The target is the sporulation initiation factor Spo0A C-terminal domain-containing protein of Cuneatibacter sp. NSJ-177.

Target sequence: MYTKLVKSVILRIAGRPTAIGYRQLTKAVTLVYQSGGTDRNLTTVIYPQIAEEMGSTPQTVARNIARAVEDCWEHGDRKNLEGIARRRLNEKPSPGELIYYIYQYCADMLDGRIKQ

Starting minibinder sequence: QSMAEQYLEAYDRFSDEADERAARRAERRARREAQGGEDEEEAEADEEEERQEERNAPPFPPFPPFLPYNPNQ

The predicted pose of the binder on its target:
């Protein structure tokens, strides 16, 4: 349920939603949600878990997610991205910022704090 | 069922099938490692397979008119 909601957000912000970085971004957001939204280190906890599941490396996962962030910024719908983040964005968010924006937006939707 | 829901279901299927292929690649790599046979050529081949899958993926262009948008500001 949560993962499918994350995918619905991906479809609203992505330029090319089939890029592997969006699948890895979805996994990262889901891992943050499963941990109760507590602080998780991307490079020491999140990315290694994704890399193990997908037979990849943490460095490749980081590169793929960074490319997805660039794609949604350069080729996606900027107004939808700002809507998900619930703030104006004057520069491309970091991968960690985007993960948090998506996580919080989806969590609030499930709690009934945001209408779609 | 709305068009937006059908679009999401198609993307969800695409995403799940891609993840299944990735899991099978991960299992092949783990088996090869357990038998002592991992090298850079195999890692490059796995990465090229992933890139080719992205190139061959079905189109999912953004459809803003089909996705309700109501950001809370």
């Amino acid at each position: 349920m949560y993962t499918k909601l994350v995918k619905s957000v991906i479809l609203r912000i992505a330029g090319r939603p089939t890029a592997i970085g969006y699948r890895q971004l979805t996994k990262a957001v889901t891992l943050v949600y499963q941990s109760g939204g507590t602080d998780r280190n991307l490079t020491t906890v999140i990315y290694p878990q994704i890399a193990e599941e997908m037979g990849s490396t943490p460095q490749t996962v980081a590169r793929n997610i960074a490319r997805a962030v660039e794609d949604c910024w350069e080729h996606g719908d900027r107004k939808n991205l700002e809507g998900i983040a619930r703030r104006r964005l004057n520069e491309k968010p970091s991968p960690g910022e985007l993960i948090y924006y998506i996580y919080q937006y989806c969590a609030d939707m499930l709690d009934g704090r945001i209408k779609q | 069922q709305s068009m937006a829901e059908q679009y999401l279901e198609a993307y969800d299927r695409f995403s799940d099938e891609a993840d299944e292929r990735a899991a099978r690649r991960a299992e092949r790599r783990a088996r090869r490692e357990a038998q002592g046979g991992e090298d850079e050529e195999e890692a490059e081949a796995d990465e090229e397979e992933e890139r080719q899958e992205e190139r061959n993926a079905p189109p999912f262009p953004p459809f803003p008119p089909f996705l309700p948008y109501n950001p809370n500001q």

Nothing here has been tested at the bench: all structures and all changes in binding are computed predictions.

## Asp19→Ala

In the starting sequence, which serves as the working design, Asp19 of the binder's first helix forms salt bridges with target Arg23 and Lys27. Swapping it for alanine is predicted to weaken binding greatly, and the mutant is dropped. No reliable complex emerges, probably because a methyl group leaves those basic side chains without a counter-charge.

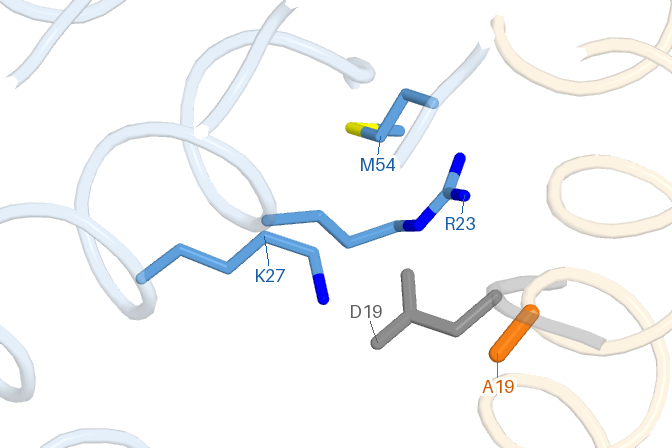
Asp19→Ala laid onto the earlier pose near target Arg23, Lys27 and Met54, with the old side chain gray, the new one orange and target residues blue. Here and below, any dashes link polar atoms that lie close in one sampled model; the text goes by what most predictions agree on, which may be fewer bonds.

## Phe14→Lys/Ala22→Val/Pro62→Leu

Binder Phe14 and Ala22, both in the first helix, rest against target Thr18 and Met54 respectively, while the loop residue Pro62 grazes target Ala14 and Gly15. Computed binding falls sharply with these swaps, and none is kept. The mutant cannot be placed with confidence. The loss of an aromatic face, a branched side chain in the helix or a looser loop could each be responsible.

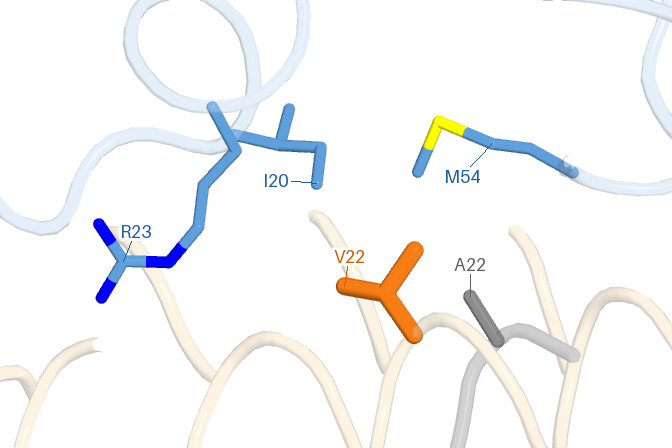
Ala22→Val beside target Ile20, Arg23 and Met54.

## Glu9→Pro/Tyr11→Phe/Glu50→Lys

Binder Glu9 pairs with target Lys4. Tyr11 lies against target Lys7, Ile10, Leu11 and Pro17 and hydrogen-bonds to the Pro17 backbone, while Glu50, in the second helix, brushes target Ile20. The combination is computed to be highly unfavorable and is discarded. Its pose is uncertain, but proline disrupts helices and cannot form a salt bridge, and phenylalanine lacks tyrosine's hydrogen-bonding hydroxyl. The effects cannot be separated.

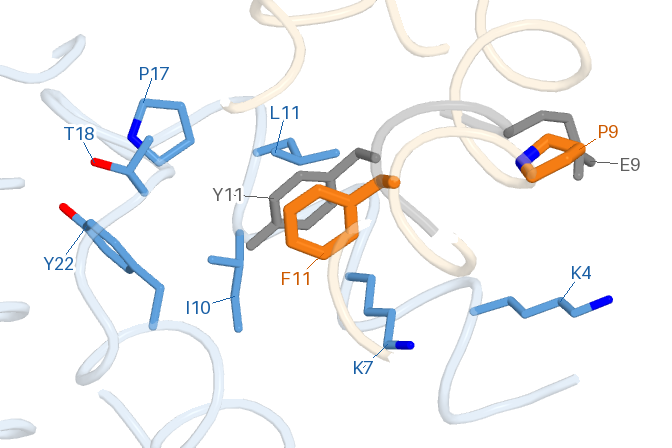
Tyr11→Phe and Glu9→Pro near target Lys4, Lys7, Leu11 and Pro17.

## Phe14→Tyr

This swap adds a hydroxyl to the binder ring that lies on target Thr18. Computed binding is essentially unchanged, so the working design keeps phenylalanine. Tyr14 makes the same contact, suggesting that the ring does the work and the hydroxyl is simply tolerated.

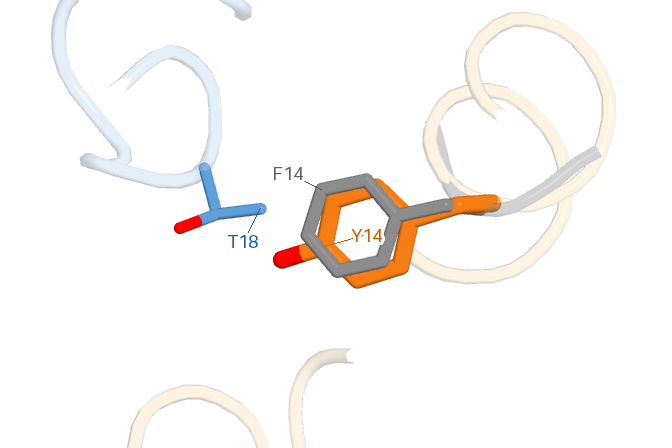
Phe14→Tyr beside target Thr18.

## Glu54→Asp

From the binder's second helix, Glu54 hydrogen-bonds to the backbone of target Ile20. Shortening it to aspartate is expected to reduce affinity severely, and glutamate stays. The mutant has no dependable pose. Since the charge is conserved, the likely problem is reach, perhaps compounded by aspartate's poorer fit in helices.

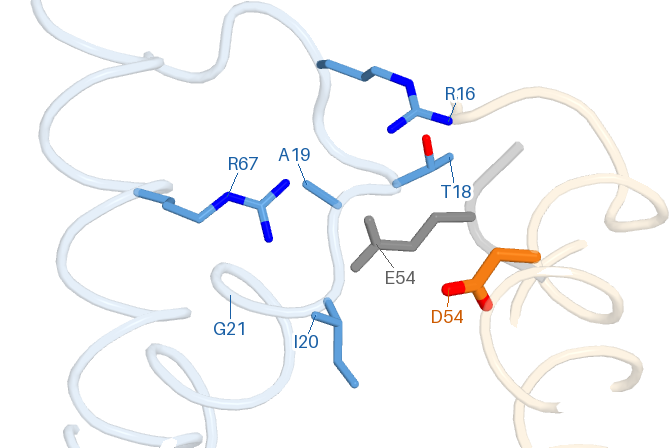
Glu54→Asp laid onto the earlier pose near target Thr18, Ala19, Ile20 and Gly21.

## Leu8→Lys/Ala22→Leu/Arg29→Lys

Along the binder's first helix, Leu8 nestles among target Lys4, Lys7, Ser8 and Leu11, Ala22 meets target Met54, and Arg29 hydrogen-bonds to the backbone of target Gly55. Together the swaps are predicted to weaken binding drastically, and the mutant is set aside. No convincing complex forms. Lys8 would put a positive charge beside the target's lysines, and Leu22 might crowd Met54, though neither is tested alone.

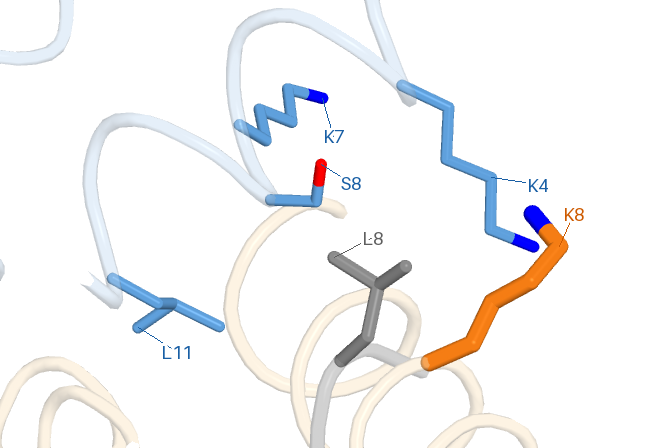
Leu8→Lys laid onto the earlier pose among target Lys4, Lys7, Ser8 and Leu11.

## Arg29→Lys

Here the only swap is at binder Arg29, the hydrogen-bond partner of the target's Gly55 backbone. Computed binding goes up, and this mutant becomes the working design. Lys29 keeps the bond and also settles against Gly55, although binder Ala22 loses touch with target Met54. The smaller amine may fit this loop more closely than a guanidinium does. The result also points to Lys8, Leu22 or both as the trouble in the preceding mutant.

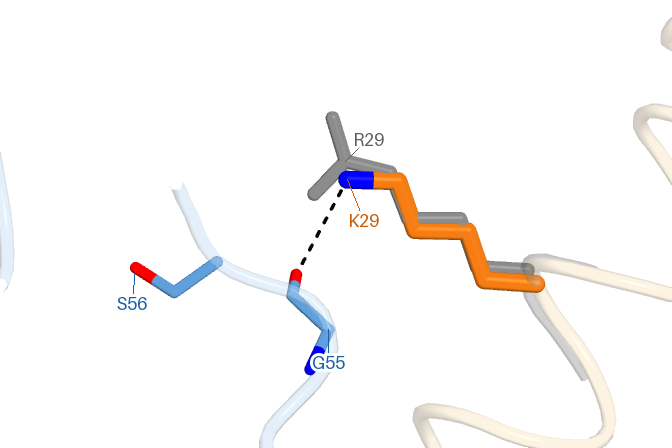
Arg29→Lys beside target Gly55 and Ser56.

## Asp19→Asn

Asparagine replaces the binder aspartate that pairs with target Arg23 and Lys27. The swap is computed to be strongly unfavorable and is not retained. The binder finds no well-defined position. Because asparagine is nearly the same size but neutral, the negative charge appears to matter, consistent with the alanine result.

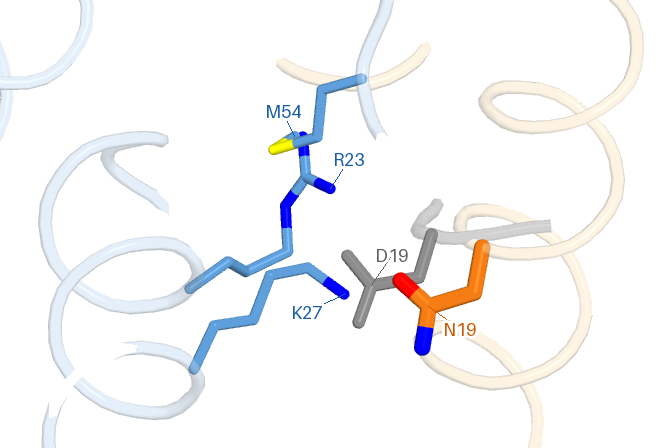
Asp19→Asn laid onto the earlier pose near target Arg23, Lys27 and Met54.

## Asp12→Tyr/Phe60→Leu/Tyr69→Glu

Asp12, in the binder's first helix, leans on target Lys4 and forms a salt bridge with Lys7. In the binder's loop, Phe60 touches target Thr18, and Tyr69 has no lasting partner. A steep drop in affinity is expected for this mutant, so the working design stands. With no trustworthy pose, the cause is open, but losing the acid beside the lysines or the ring on Thr18 is plausible.

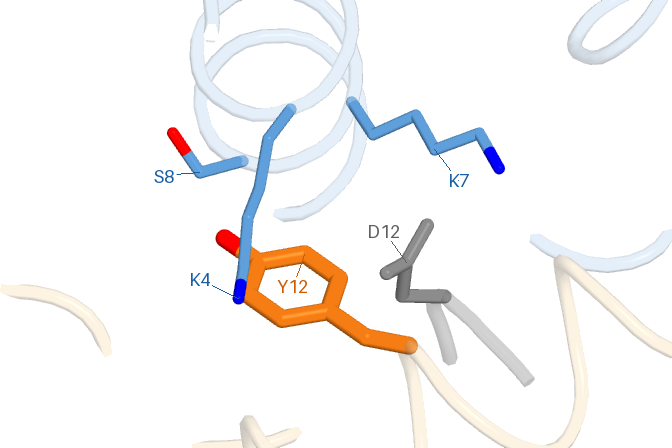
Asp12→Tyr near target Lys4, Lys7 and Ser8.

## Ser15→Leu

Binder Ser15 is a small, polar residue of the first helix that started out against target Lys7. With leucine in its place, computed binding goes far down, and serine is kept. The complex is no longer reliably predicted. A bulky nonpolar group may not fit here, or may disturb the neighboring salt bridges to Lys7.

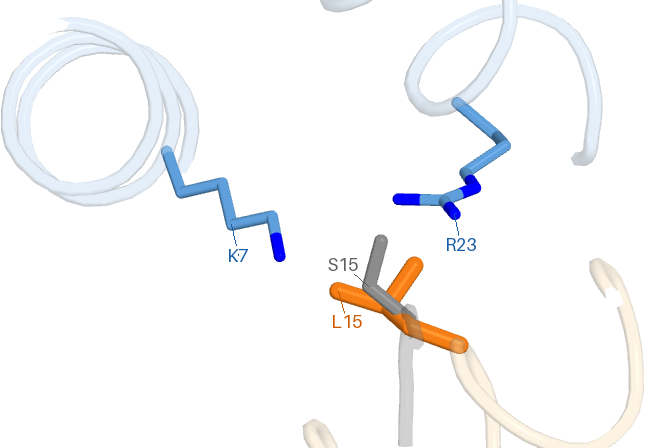
Ser15→Leu near target Lys7 and Arg23.

## Ala23→Gly/Asn72→Glu/Gln73→Thr

Binder Ala23, in the first helix, only skims target Glu53, and the terminal Asn72 and Gln73 make no persistent contact. The swaps leave predicted binding about where it was and are not carried forward. Gly23 still skims Glu53 and the new tail residues remain free, which fits a peripheral role for these positions.

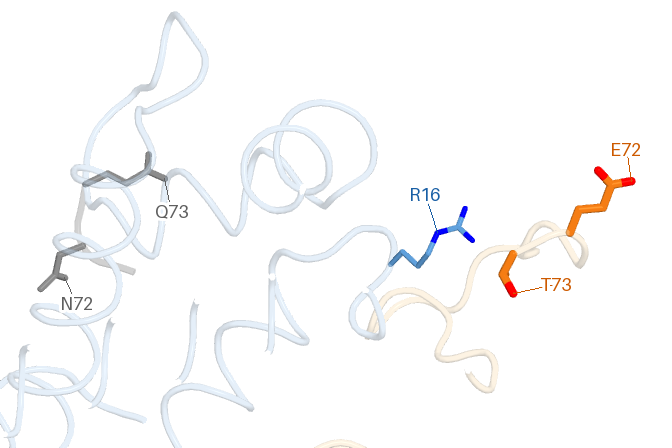
Gln73→Thr and Asn72→Glu near target Arg16, with the old binder laid onto the new pose.

## Arg24→Glu

This swap reverses a charge in the binder's first helix, where Arg24 has no regular contact with the target. No appreciable change in affinity is expected, and arginine remains. Glu24 finds no partner either, so an added acid seems to gain little unless it reaches a basic target residue.

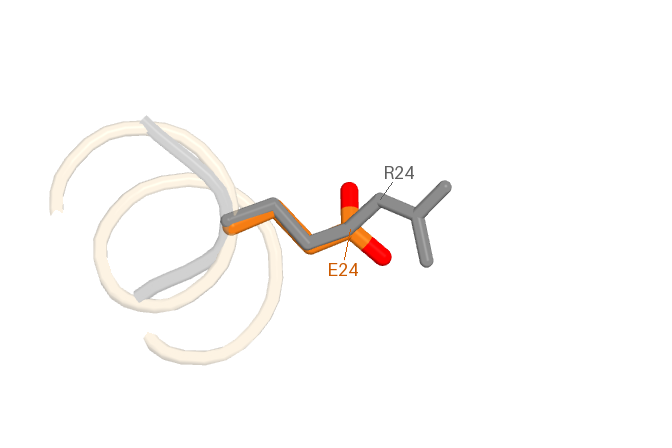
Arg24→Glu, with no target residue near enough to be drawn.

## Phe14→Tyr/Glu27→Arg/Pro61→Gly

Binder Phe14 sits on target Thr18, whereas Glu27 in the first helix and Pro61 in the loop lack stable target contacts. The mutant is predicted to strengthen binding, and all its swaps enter the working design. Tyr14 stays on Thr18, Arg27 remains unpartnered, and Gly61 lightly touches target Gly15 and Pro17. Tyr14 alone was neutral earlier, so a more flexible loop or the altered helix charge may contribute, but no single swap can be credited.

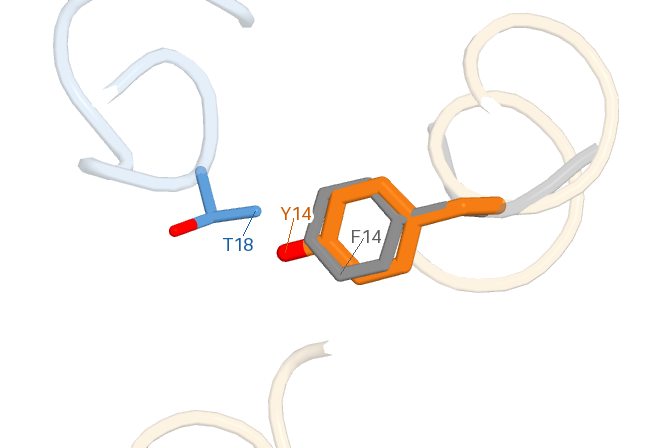
Phe14→Tyr, one of this mutant's swaps, beside target Thr18.

## Asp19→Glu

Glutamate lengthens the binder acid that engages target Arg23 and Lys27 by one methylene. This is expected to reduce affinity greatly, and aspartate is retained. No credible pose is found despite the conserved charge. Taken with alanine and asparagine, the result suggests that the site needs both a carboxylate and aspartate's short reach.

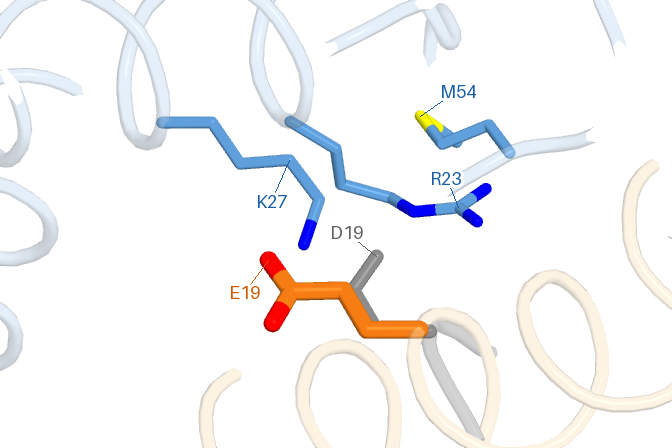
Asp19→Glu laid onto the earlier pose near target Arg23, Lys27 and Met54.

## Ala26→Met

Ala26, in the binder's first helix, presents its methyl group to target Met54. Methionine here is computed to be very unfavorable and is rejected. The binder no longer docks consistently, perhaps because the helix passes too close to the target to admit a long side chain.

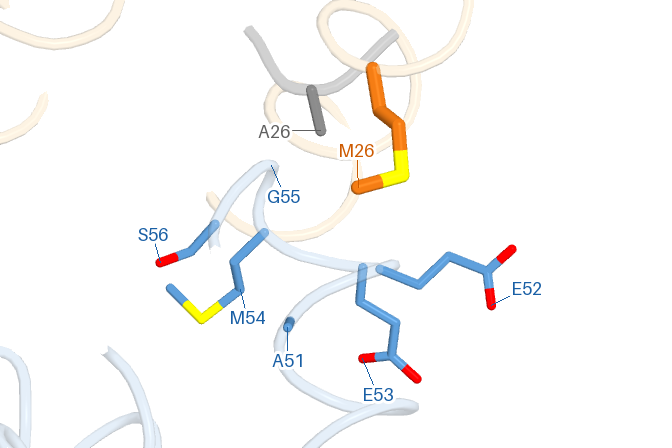
Ala26→Met near target Glu53, Met54 and Gly55.

## Pro59→Asp

Pro59 lies in the binder's proline-rich loop and has no steady hold on the target. Aspartate is predicted to strengthen binding and joins the working design. Asp59 itself makes no steady contact, but binder Pro58 replaces Ala57 against target Thr18, and Asp12 packs less closely on target Lys7 while keeping its salt bridge. Removing a proline may let the loop resettle, although the contacts do not clearly explain the gain.

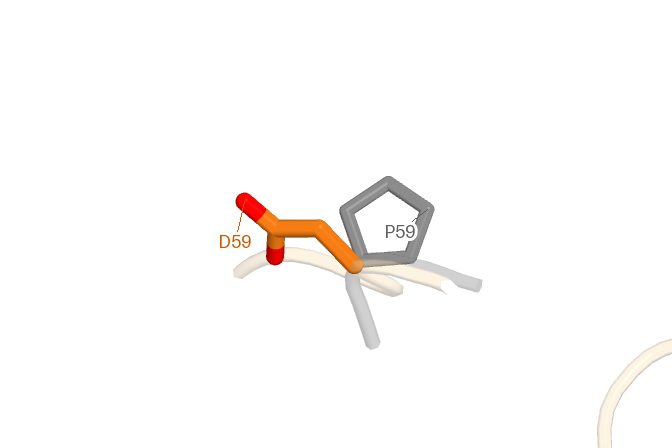
Pro59→Asp, with no target residue within drawing range.

## What the target asks of a binder

The best design carries Phe14→Tyr/Glu27→Arg/Arg29→Lys/Pro59→Asp/Pro61→Gly. Its interface is confidently modelled, and its computed binding is far stronger than that of the start.

Final sequence: QSMAEQYLEAYDRYSDEADERAARRARRKARREAQGGEDEEEAEADEEEERQEERNAPDFGPFPPFLPYNPNQ

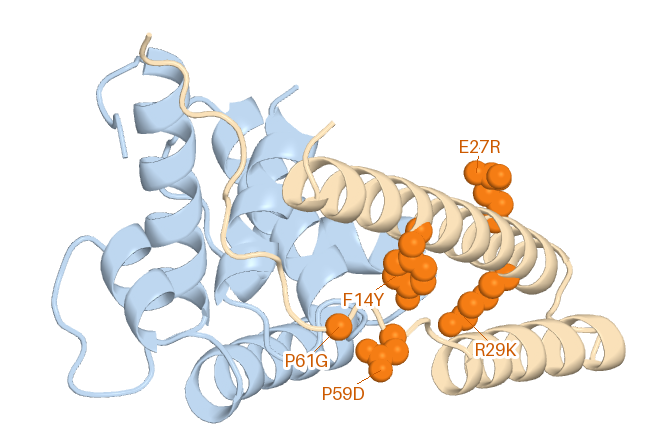
The final complex, with the target pale blue, the binder pale orange and side chains that differ from the start as orange spheres.

The predictions favor a helix that offers well-placed acids to the target's basic residues. The clearest requirement is aspartate at binder position 19, facing target Arg23 and Lys27. Binder Glu9, Asp12 and Asp16 likewise pair with target Lys4 and Lys7, while Tyr7, Leu8 and Tyr11 cover target Leu11, and Tyr11 bonds to the target's Pro17 backbone. These are supported by their contacts rather than by single swaps.

Around target Thr18, the models accept phenylalanine or tyrosine at binder position 14, joined by Pro58 and Phe60. They prefer lysine to arginine at binder position 29, against target Gly55. The binder's loop, where Phe63 finally meets target Leu11 and Arg12 and Asn72 meets target Lys115, appears open to adjustment, including the replacement of Pro59 and Pro61.

The predictions argue against neutralizing or lengthening binder Asp19, adding bulk at Ser15 or Ala26, and shortening Glu54, even though Ser15 and Glu54 are not among the final design's main contacts. Less directly, they disfavor proline within the binding helix and positive charge facing the target's lysines.